# An antibody Fv against a DUF2513 domain-containing protein

Target, a DUF2513 domain-containing protein from Negativicutes: MKLDYDLIRSLLLMVEEDTDGYINLSVEYFCDKLRTRNHIQIRYHLKYLLDSHFIEGTYTRDAIMDITPLGRNYLDHIRNDTIWNKTKKKLQPLGTVPLTVISQVAASCISSKLGL

Starting Fv, with heavy (HC) and light (LC) chains each numbered sequentially: VH: QVQLTESGPGLVAPSQSLSITCTVSGFSLTLYHVHWVRQPPGKGLEWLVVISALDQILYNSALKSRLSISKDNSKSQVFLKMNSLQTDDTAMYYCARTLSMNYWGQGTTLTVSS VL: DIELTQSPATLSVTPGDSVSLSCRASQSVGYRLHWYQQKSHESPRLLIKYASILASGIPSRFSGSGSGTDFTLSINSVETEDFGMYFCQQSGHRQKTFGGGTKLEIK

The two are predicted to dock like this:
């Protein structure tokens, strides 16, 4: 399944907002909140974020605990809607790219908005 | 419509036990956490306990020996019990779905008096 | 337990004034600090979540800032409906705690 970068951003925002690092959310919680998305797609992307160590939790317990420092670092580049939309426009000609490239392009967009 | 409603005995004698119920609607207890919070008359808010969607429980450490919480997902109810009541347990008791959504019950008053 | 110290205890203002309310944590709570309004005889109402995120249905004259130990709730141009109690609450540790509150009252 291809990665949906908008879904990744939405999931990271939800994990950051809705967890406290001590009380877990179920995968079903994310499926209920993102009703316009396919449940298989949501589960696939949560697995990707867990495997990438962007979030903490377990598959076998269907439990999401927290966003990691790595996940937060990525999210901090792209959380602003204006920056995210500019970043997506710059990446459109390149197609699929690693998340590290996305954050590098977003950093450039942030610098440009600040006049740097 | 997300709604939380507390129900309890109103008046209880010292040394007795409190049992209060939070009945929820518009969401599933299998998806969301529920907190209990109390407020003594004219005073601030005190967090008591949370029960998670996944049945994790965290108690206020100062009250842990007197508190127990449980829930019935099929009835959409959360139950709080507090033992060995004293007059300073007199308060409004709220259940809430907090941290990501703005939903509190209206509260139920408990008076501990002989 | 993390102690949250709110200051001032009471703030008397005229409608139209802009104000700032302080919440200081005894240890870092990161960004996991929330602000509530409570009017007389009402349940608390969430205003700001995670230090700076405006809750759904809250007017844009409310804003929050800070991280770690020092947090601020700001109200631009106070309206008569804004008078009441304001509480901060942290969720960055296992023991959830509230501040003692700030009373915002008409001068």

All structures and binding effects here are computed estimates, and none was measured.

## Around the target's Glu17 and Asp20

The first trial changed HC leucine 99 to asparagine, LC arginine 32 to lysine and LC serine 91 to asparagine. HC Leu99 had grazed the target's Glu17 and Asp20, and LC Ser91 its Asp20 (residues without a chain label are the target's). LC Arg32 had contacted Thr19, Asp20 and Asp66, close to the like-charged Arg72.

As I read the prediction, the trio was a large gain for binding, and it became the running best. HC Asn99 hydrogen-bonded to the Glu17 and Thr19 backbone, while LC Asn91 only grazed Asp20. LC Lys32 bonded to the Asp20 backbone and kept a salt bridge with Asp66 without crowding Arg72. Reduced repulsion may have helped, but no change could be credited alone.

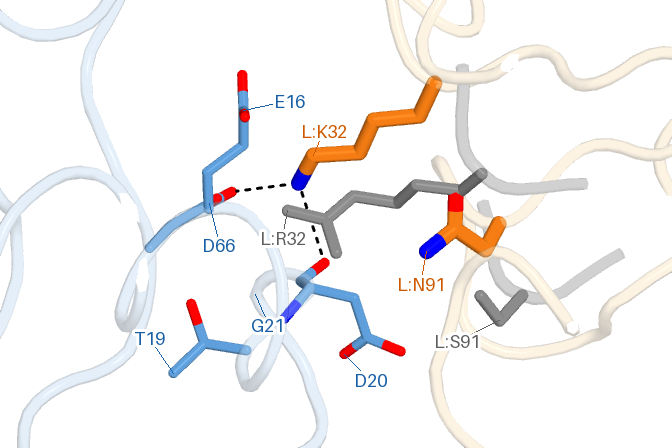
LC arginine 32 to lysine and serine 91 to asparagine near Thr19, Asp20 and Asp66, with old side chains gray, new ones orange and target residues blue. In every panel, a dashed line is a polar contact in that particular model; some don't hold up in repeat predictions, and the text doesn't count them.

HC serine 100, hydrogen-bonded to Glu17 through both backbone and side chain, was changed to leucine. Given this change, the binder was expected to bind far worse. HC Leu100 found no stable contact, suggesting that the site needed a small hydrogen-bonding partner for the carboxylate.

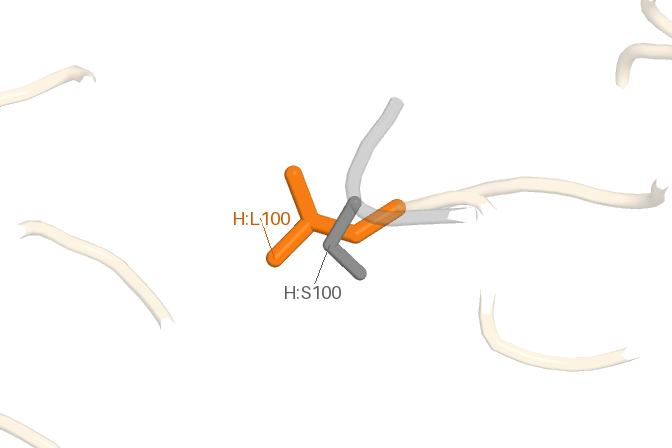
HC serine 100 to leucine, with the old binder overlaid on the new pose and no target residue near enough to draw.

HC threonine 98, which touched and hydrogen-bonded to Glu17, was changed to serine. The model suggested that this enhanced recognition, and it joined the running best. HC Ser98 hardly reached Glu17, and HC Asn99 lost its Thr19 bond, so the contacts did not explain the gain.

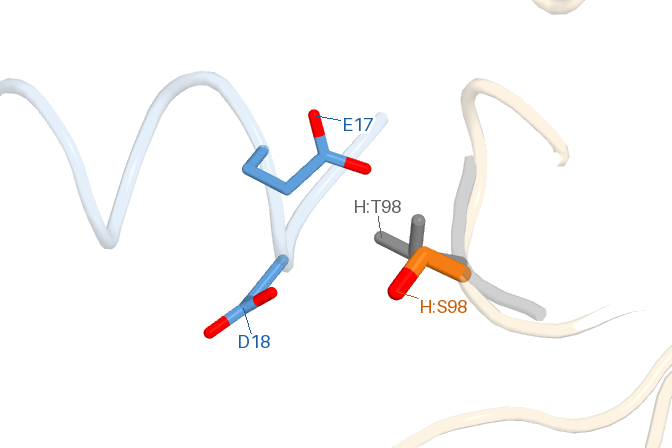
HC threonine 98 to serine, with Glu17 and Asp18.

LC asparagine 91, at the edge of Asp20, was changed to leucine. The predicted outcome was a large loss of binding. Leucine likewise only grazed Asp20, while HC Leu31 lost its hold on Tyr29 and Lys33. A hydrophobic group beside the carboxylate may have unsettled the fit.

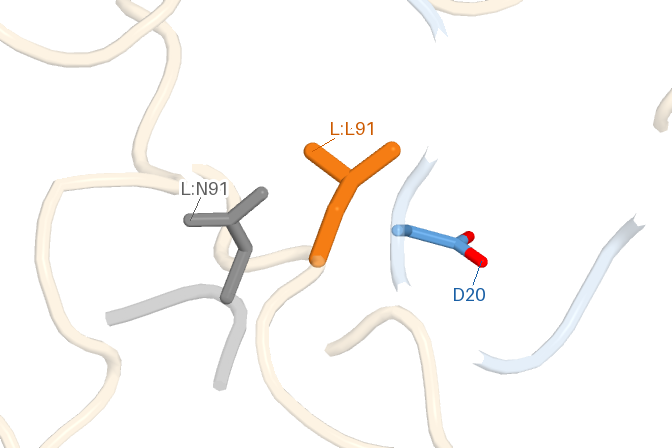
LC asparagine 91 to leucine, with Asp20.

## The CDR1 loops and their neighbors

HC leucine 31 was changed to isoleucine. It had rested against Asp32 and Lys33, its backbone hydrogen-bonded to Tyr29 and Lys33. Computed binding was greatly diminished. HC Ile31 lay against Glu28 and Tyr29 without either bond, perhaps because branching next to the backbone shifted the loop.

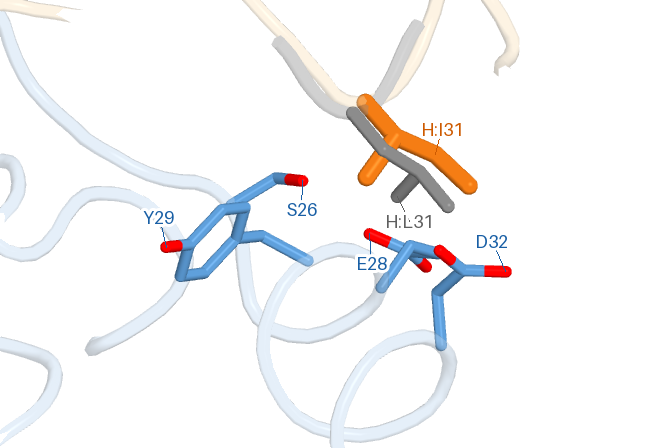
HC leucine 31 to isoleucine near Glu28, Tyr29 and Asp32, with the old binder overlaid on the new pose.

LC asparagine 91, still grazing Asp20, was changed to glutamine. To my eye, the prediction made this a non-event for binding, and asparagine stayed. The longer amide hydrogen-bonded to Asp20, while LC Tyr50 lost a bond to Glu17. Polarity seemed to matter more here than direct contact.

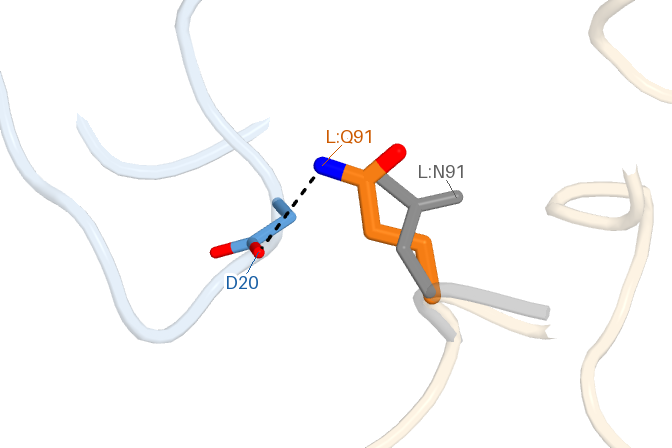
LC asparagine 91 to glutamine, with Asp20.

LC tyrosine 31, which lay against Arg72, was changed to serine. So altered, the binder was predicted to bind much worse. Serine still touched Arg72 and even hydrogen-bonded to it, but probably could not replace a ring's broad contact with the flat guanidinium group.

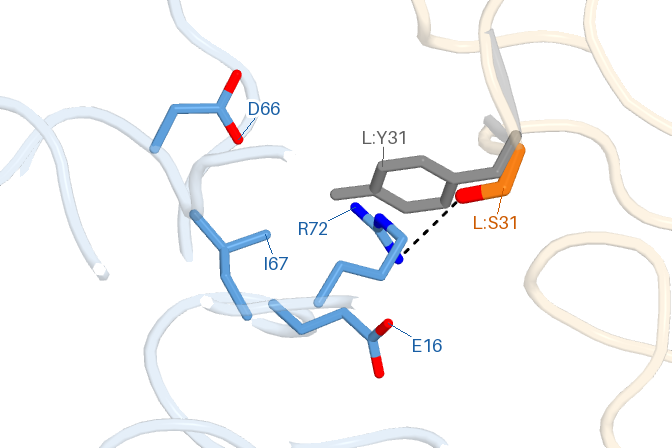
LC tyrosine 31 to serine, with Glu16, Asp66, Ile67 and Arg72.

One trial changed HC leucine 31 to alanine, HC leucine 54 to tryptophan and LC lysine 96 to arginine. The old residues had engaged, respectively, Tyr29, Asp32 and Lys33; Leu25 and Tyr29; and Asp20.

The model suggested that the set severely hindered recognition. HC Ala31 kept only its backbone bond to Tyr29, HC Trp54 traded Leu25 for Glu28, and LC Arg96 preserved the Asp20 salt bridge. Lost packing at HC 31 was a plausible cause, though not isolated.

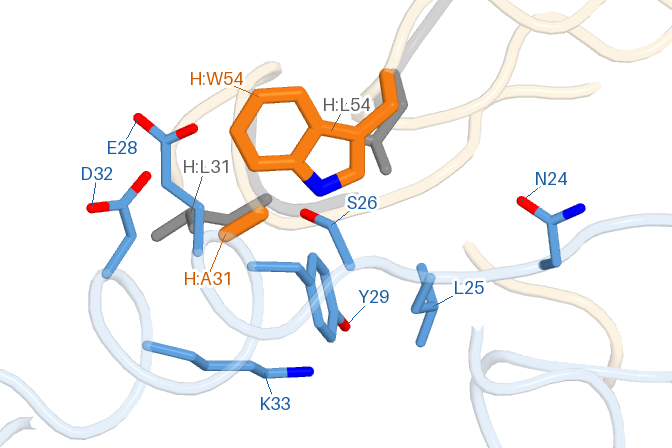
HC leucine 54 to tryptophan and leucine 31 to alanine, with Leu25, Glu28, Tyr29, Asp32 and Lys33.

## HC CDR2 and CDR3

HC leucine 54, in contact with Leu25 and Tyr29, was changed on its own to glutamate. The computed outcome was a gain in binding, and the change entered the running best. Glutamate still touched Leu25 and hydrogen-bonded to the backbone and side chain of Ser26. It likely benefited from polar partners that leucine could not use.

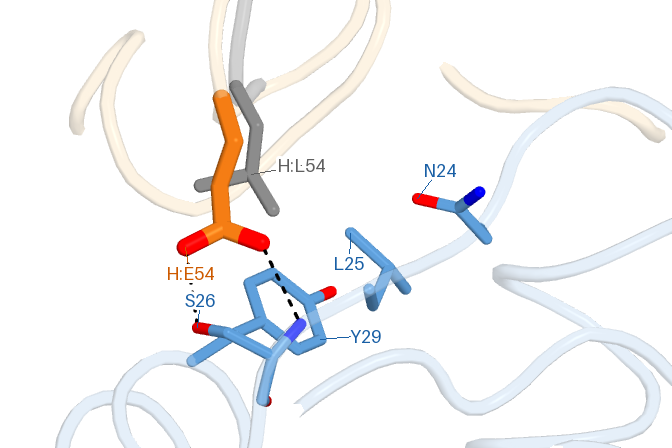
HC leucine 54 to glutamate, with Asn24, Leu25, Ser26 and Tyr29.

HC asparagine 99, bonded to the Glu17 backbone, was changed back to leucine. Predicted binding was essentially unaffected, and asparagine was retained. Leucine nestled against Asp18, Thr19 and Asp20, apparently trading hydrogen bonding for packing. This hinted that the first trial's gain owed more to its LC changes.

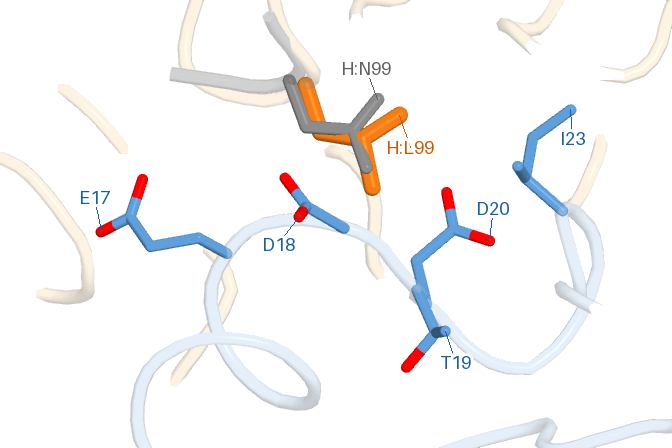
HC asparagine 99 to leucine, with Glu17 through Asp20 and Ile23.

The same HC asparagine 99, with its bond to Glu17, was then changed to aspartate. As I read the model, this was a large loss for binding. The new carboxylate sat near Asp20, and both it and the HC Ser100 backbone lacked the former bonds to Glu17. Since two very different neutral residues had fitted, charge repulsion was the likely cause.

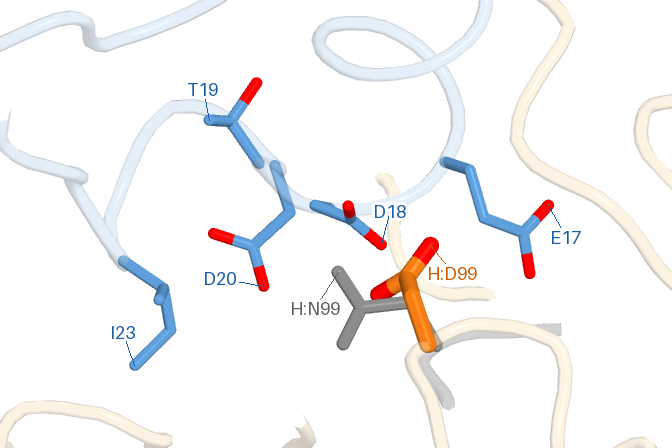
HC asparagine 99 to aspartate, with Glu17 through Asp20 and Ile23.

HC alanine 53, which touched Tyr29, was changed to leucine. With it, the binder was expected to bind worse. Leucine additionally reached Leu25, but HC Glu54 lost that residue, and HC Leu31 and HC Tyr32 lost packing against Asp32 and Lys33, respectively. The bulk probably displaced its neighbors.

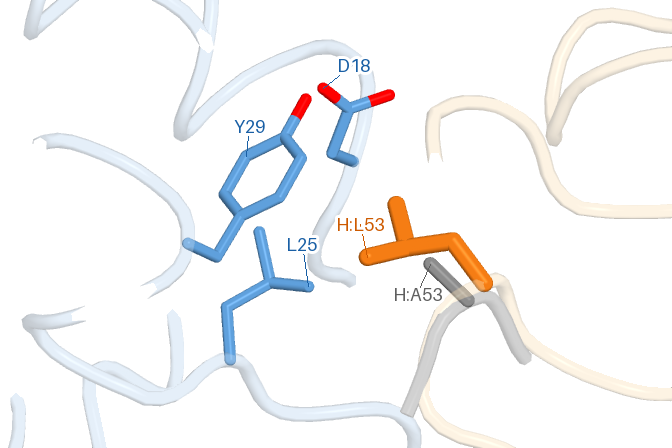
HC alanine 53 to leucine, with Asp18, Leu25 and Tyr29.

## The LC loops and HC CDR2

LC arginine 94, lying against Tyr22, was changed to glutamate. The model suggested no real effect on recognition, and arginine stayed. Glutamate made the same contact, so charge seemed unimportant there.

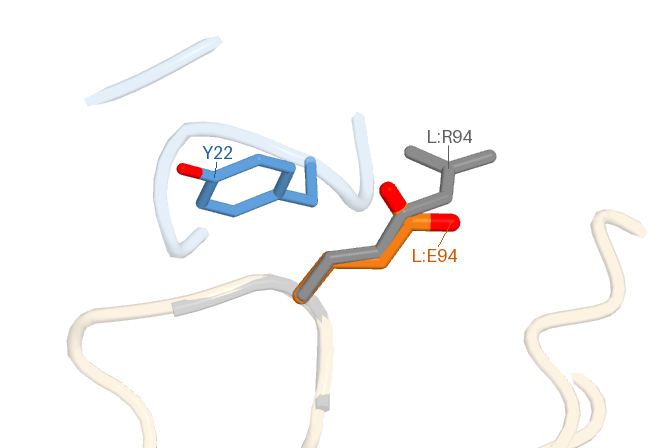
LC arginine 94 to glutamate, with Tyr22.

LC isoleucine 53, which touched Arg79, was changed to proline. The predicted outcome was no real change in binding, and isoleucine remained. Proline still met Arg79. LC Tyr50 gained a bond to the Glu17 backbone as LC Lys49 lost its Glu17 salt bridge, possibly an even trade.

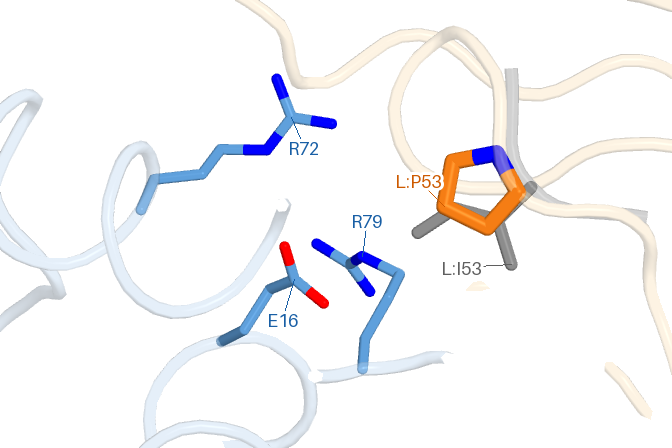
LC isoleucine 53 to proline, with Glu16, Arg72 and Arg79.

HC glutamate 54, touching Leu25 and bonded to Ser26, was changed to glutamine. Modelled binding was about the same, so glutamate was kept. Glutamine held both Ser26 bonds and leaned on Tyr29 instead of Leu25. Hydrogen bonding, rather than charge, therefore seemed to underlie the earlier gain.

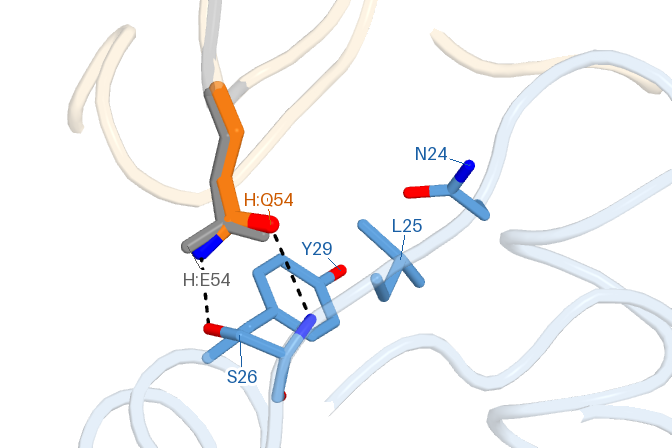
HC glutamate 54 to glutamine, with Asn24, Leu25, Ser26 and Tyr29.

Another trial changed HC leucine 31 to valine, HC serine 100 to glycine and LC tyrosine 50 to tryptophan. The leucine had engaged Tyr29, Asp32 and Lys33, the serine Glu17, and the tyrosine Glu16, Glu17 and Arg72.

In my reading of the prediction, the set was a loss for binding. HC Val31 gave up Asp32 and the Lys33 bond, HC Gly100 had no lasting contact, and LC Trp50 kept all three partners. The HC changes echoed earlier setbacks, but their shares could not be separated.

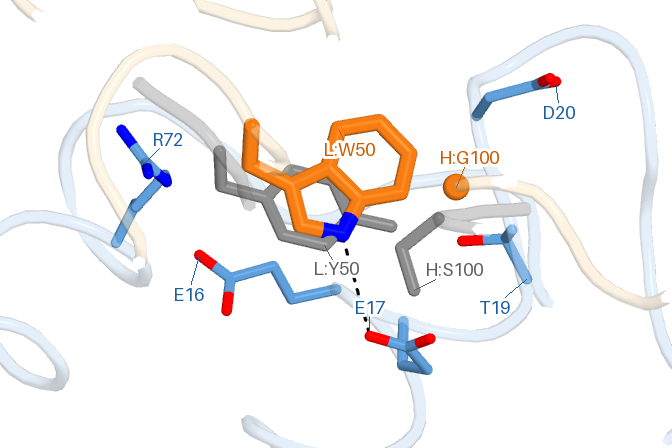
LC tyrosine 50 to tryptophan and HC serine 100 to glycine, with Glu16, Glu17, Thr19, Asp20 and Arg72.

HC glutamine 56 was changed to methionine, together with HC leucine 58 to isoleucine and LC tyrosine 31 to histidine. The glutamine had bonded to the Tyr22 and Asn24 backbone, the leucine had touched Tyr22 and Ile23, and the tyrosine had covered Arg72.

Given these changes, the binder was expected to bind much as before, and the running best stood. HC Met56 replaced hydrogen bonds with packing against Tyr22 and Ile23, HC Ile58 kept only Tyr22, and LC His31 stayed on Arg72. Histidine's ring may have substituted for tyrosine's, although offsetting effects remained possible.

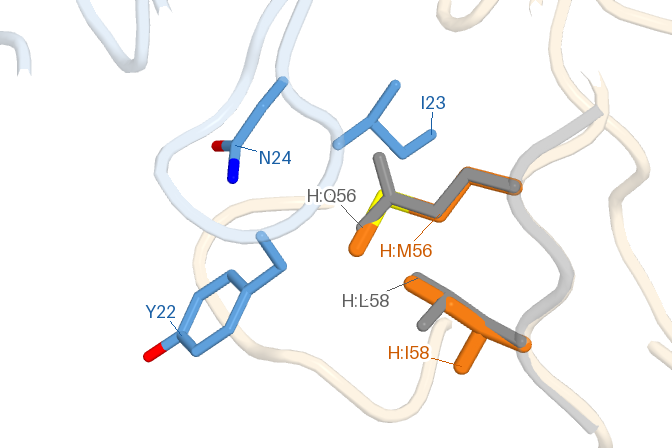
HC glutamine 56 to methionine and leucine 58 to isoleucine, with Tyr22, Ile23 and Asn24.

## The whole interface

The overall best carried HC Glu54, Ser98 and Asn99 with LC Lys32 and Asn91. It was predicted to bind far better than the start, with a confidently modelled interface.

Its sequence: VH: QVQLTESGPGLVAPSQSLSITCTVSGFSLTLYHVHWVRQPPGKGLEWLVVISAEDQILYNSALKSRLSISKDNSKSQVFLKMNSLQTDDTAMYYCARSNSMNYWGQGTTLTVSS VL: DIELTQSPATLSVTPGDSVSLSCRASQSVGYKLHWYQQKSHESPRLLIKYASILASGIPSRFSGSGSGTDFTLSINSVETEDFGMYFCQQNGHRQKTFGGGTKLEIK

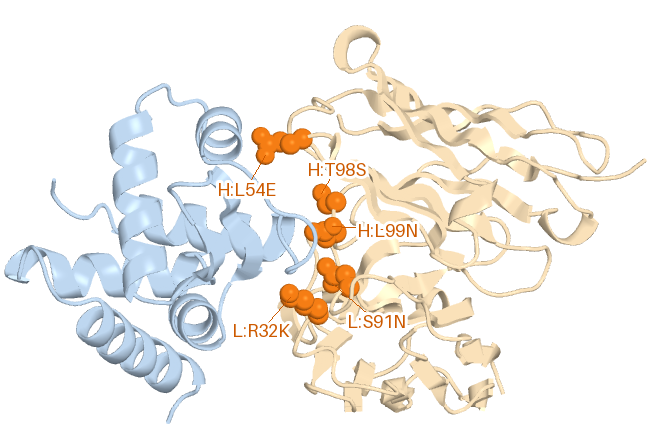
The final complex, with the target pale blue, the binder pale orange and side chains that differ from the start as orange spheres.

At the target's acidic stretch, the predictions favored a small hydrogen-bonding residue at HC 100, serine over threonine at HC 98, and neutral residues at HC 99 and LC 91, the latter polar. Lysines at LC 49, 96 and 32 paired with Glu17, Asp20 and Asp66, respectively, though none was tested alone.

Elsewhere, they favored a ring at LC 31 against Arg72, leucine at HC 31 against Asp32 and Lys33, a small residue at HC 53, and glutamate or glutamine at HC 54 to bond with Ser26. LC 53 and LC 94 tolerated the replacements tried.

The changes to avoid, by these predictions, were negative charge at HC 99, leucine at HC 53, HC 100 or LC 91, isoleucine at HC 31, and loss of the ring at LC 31.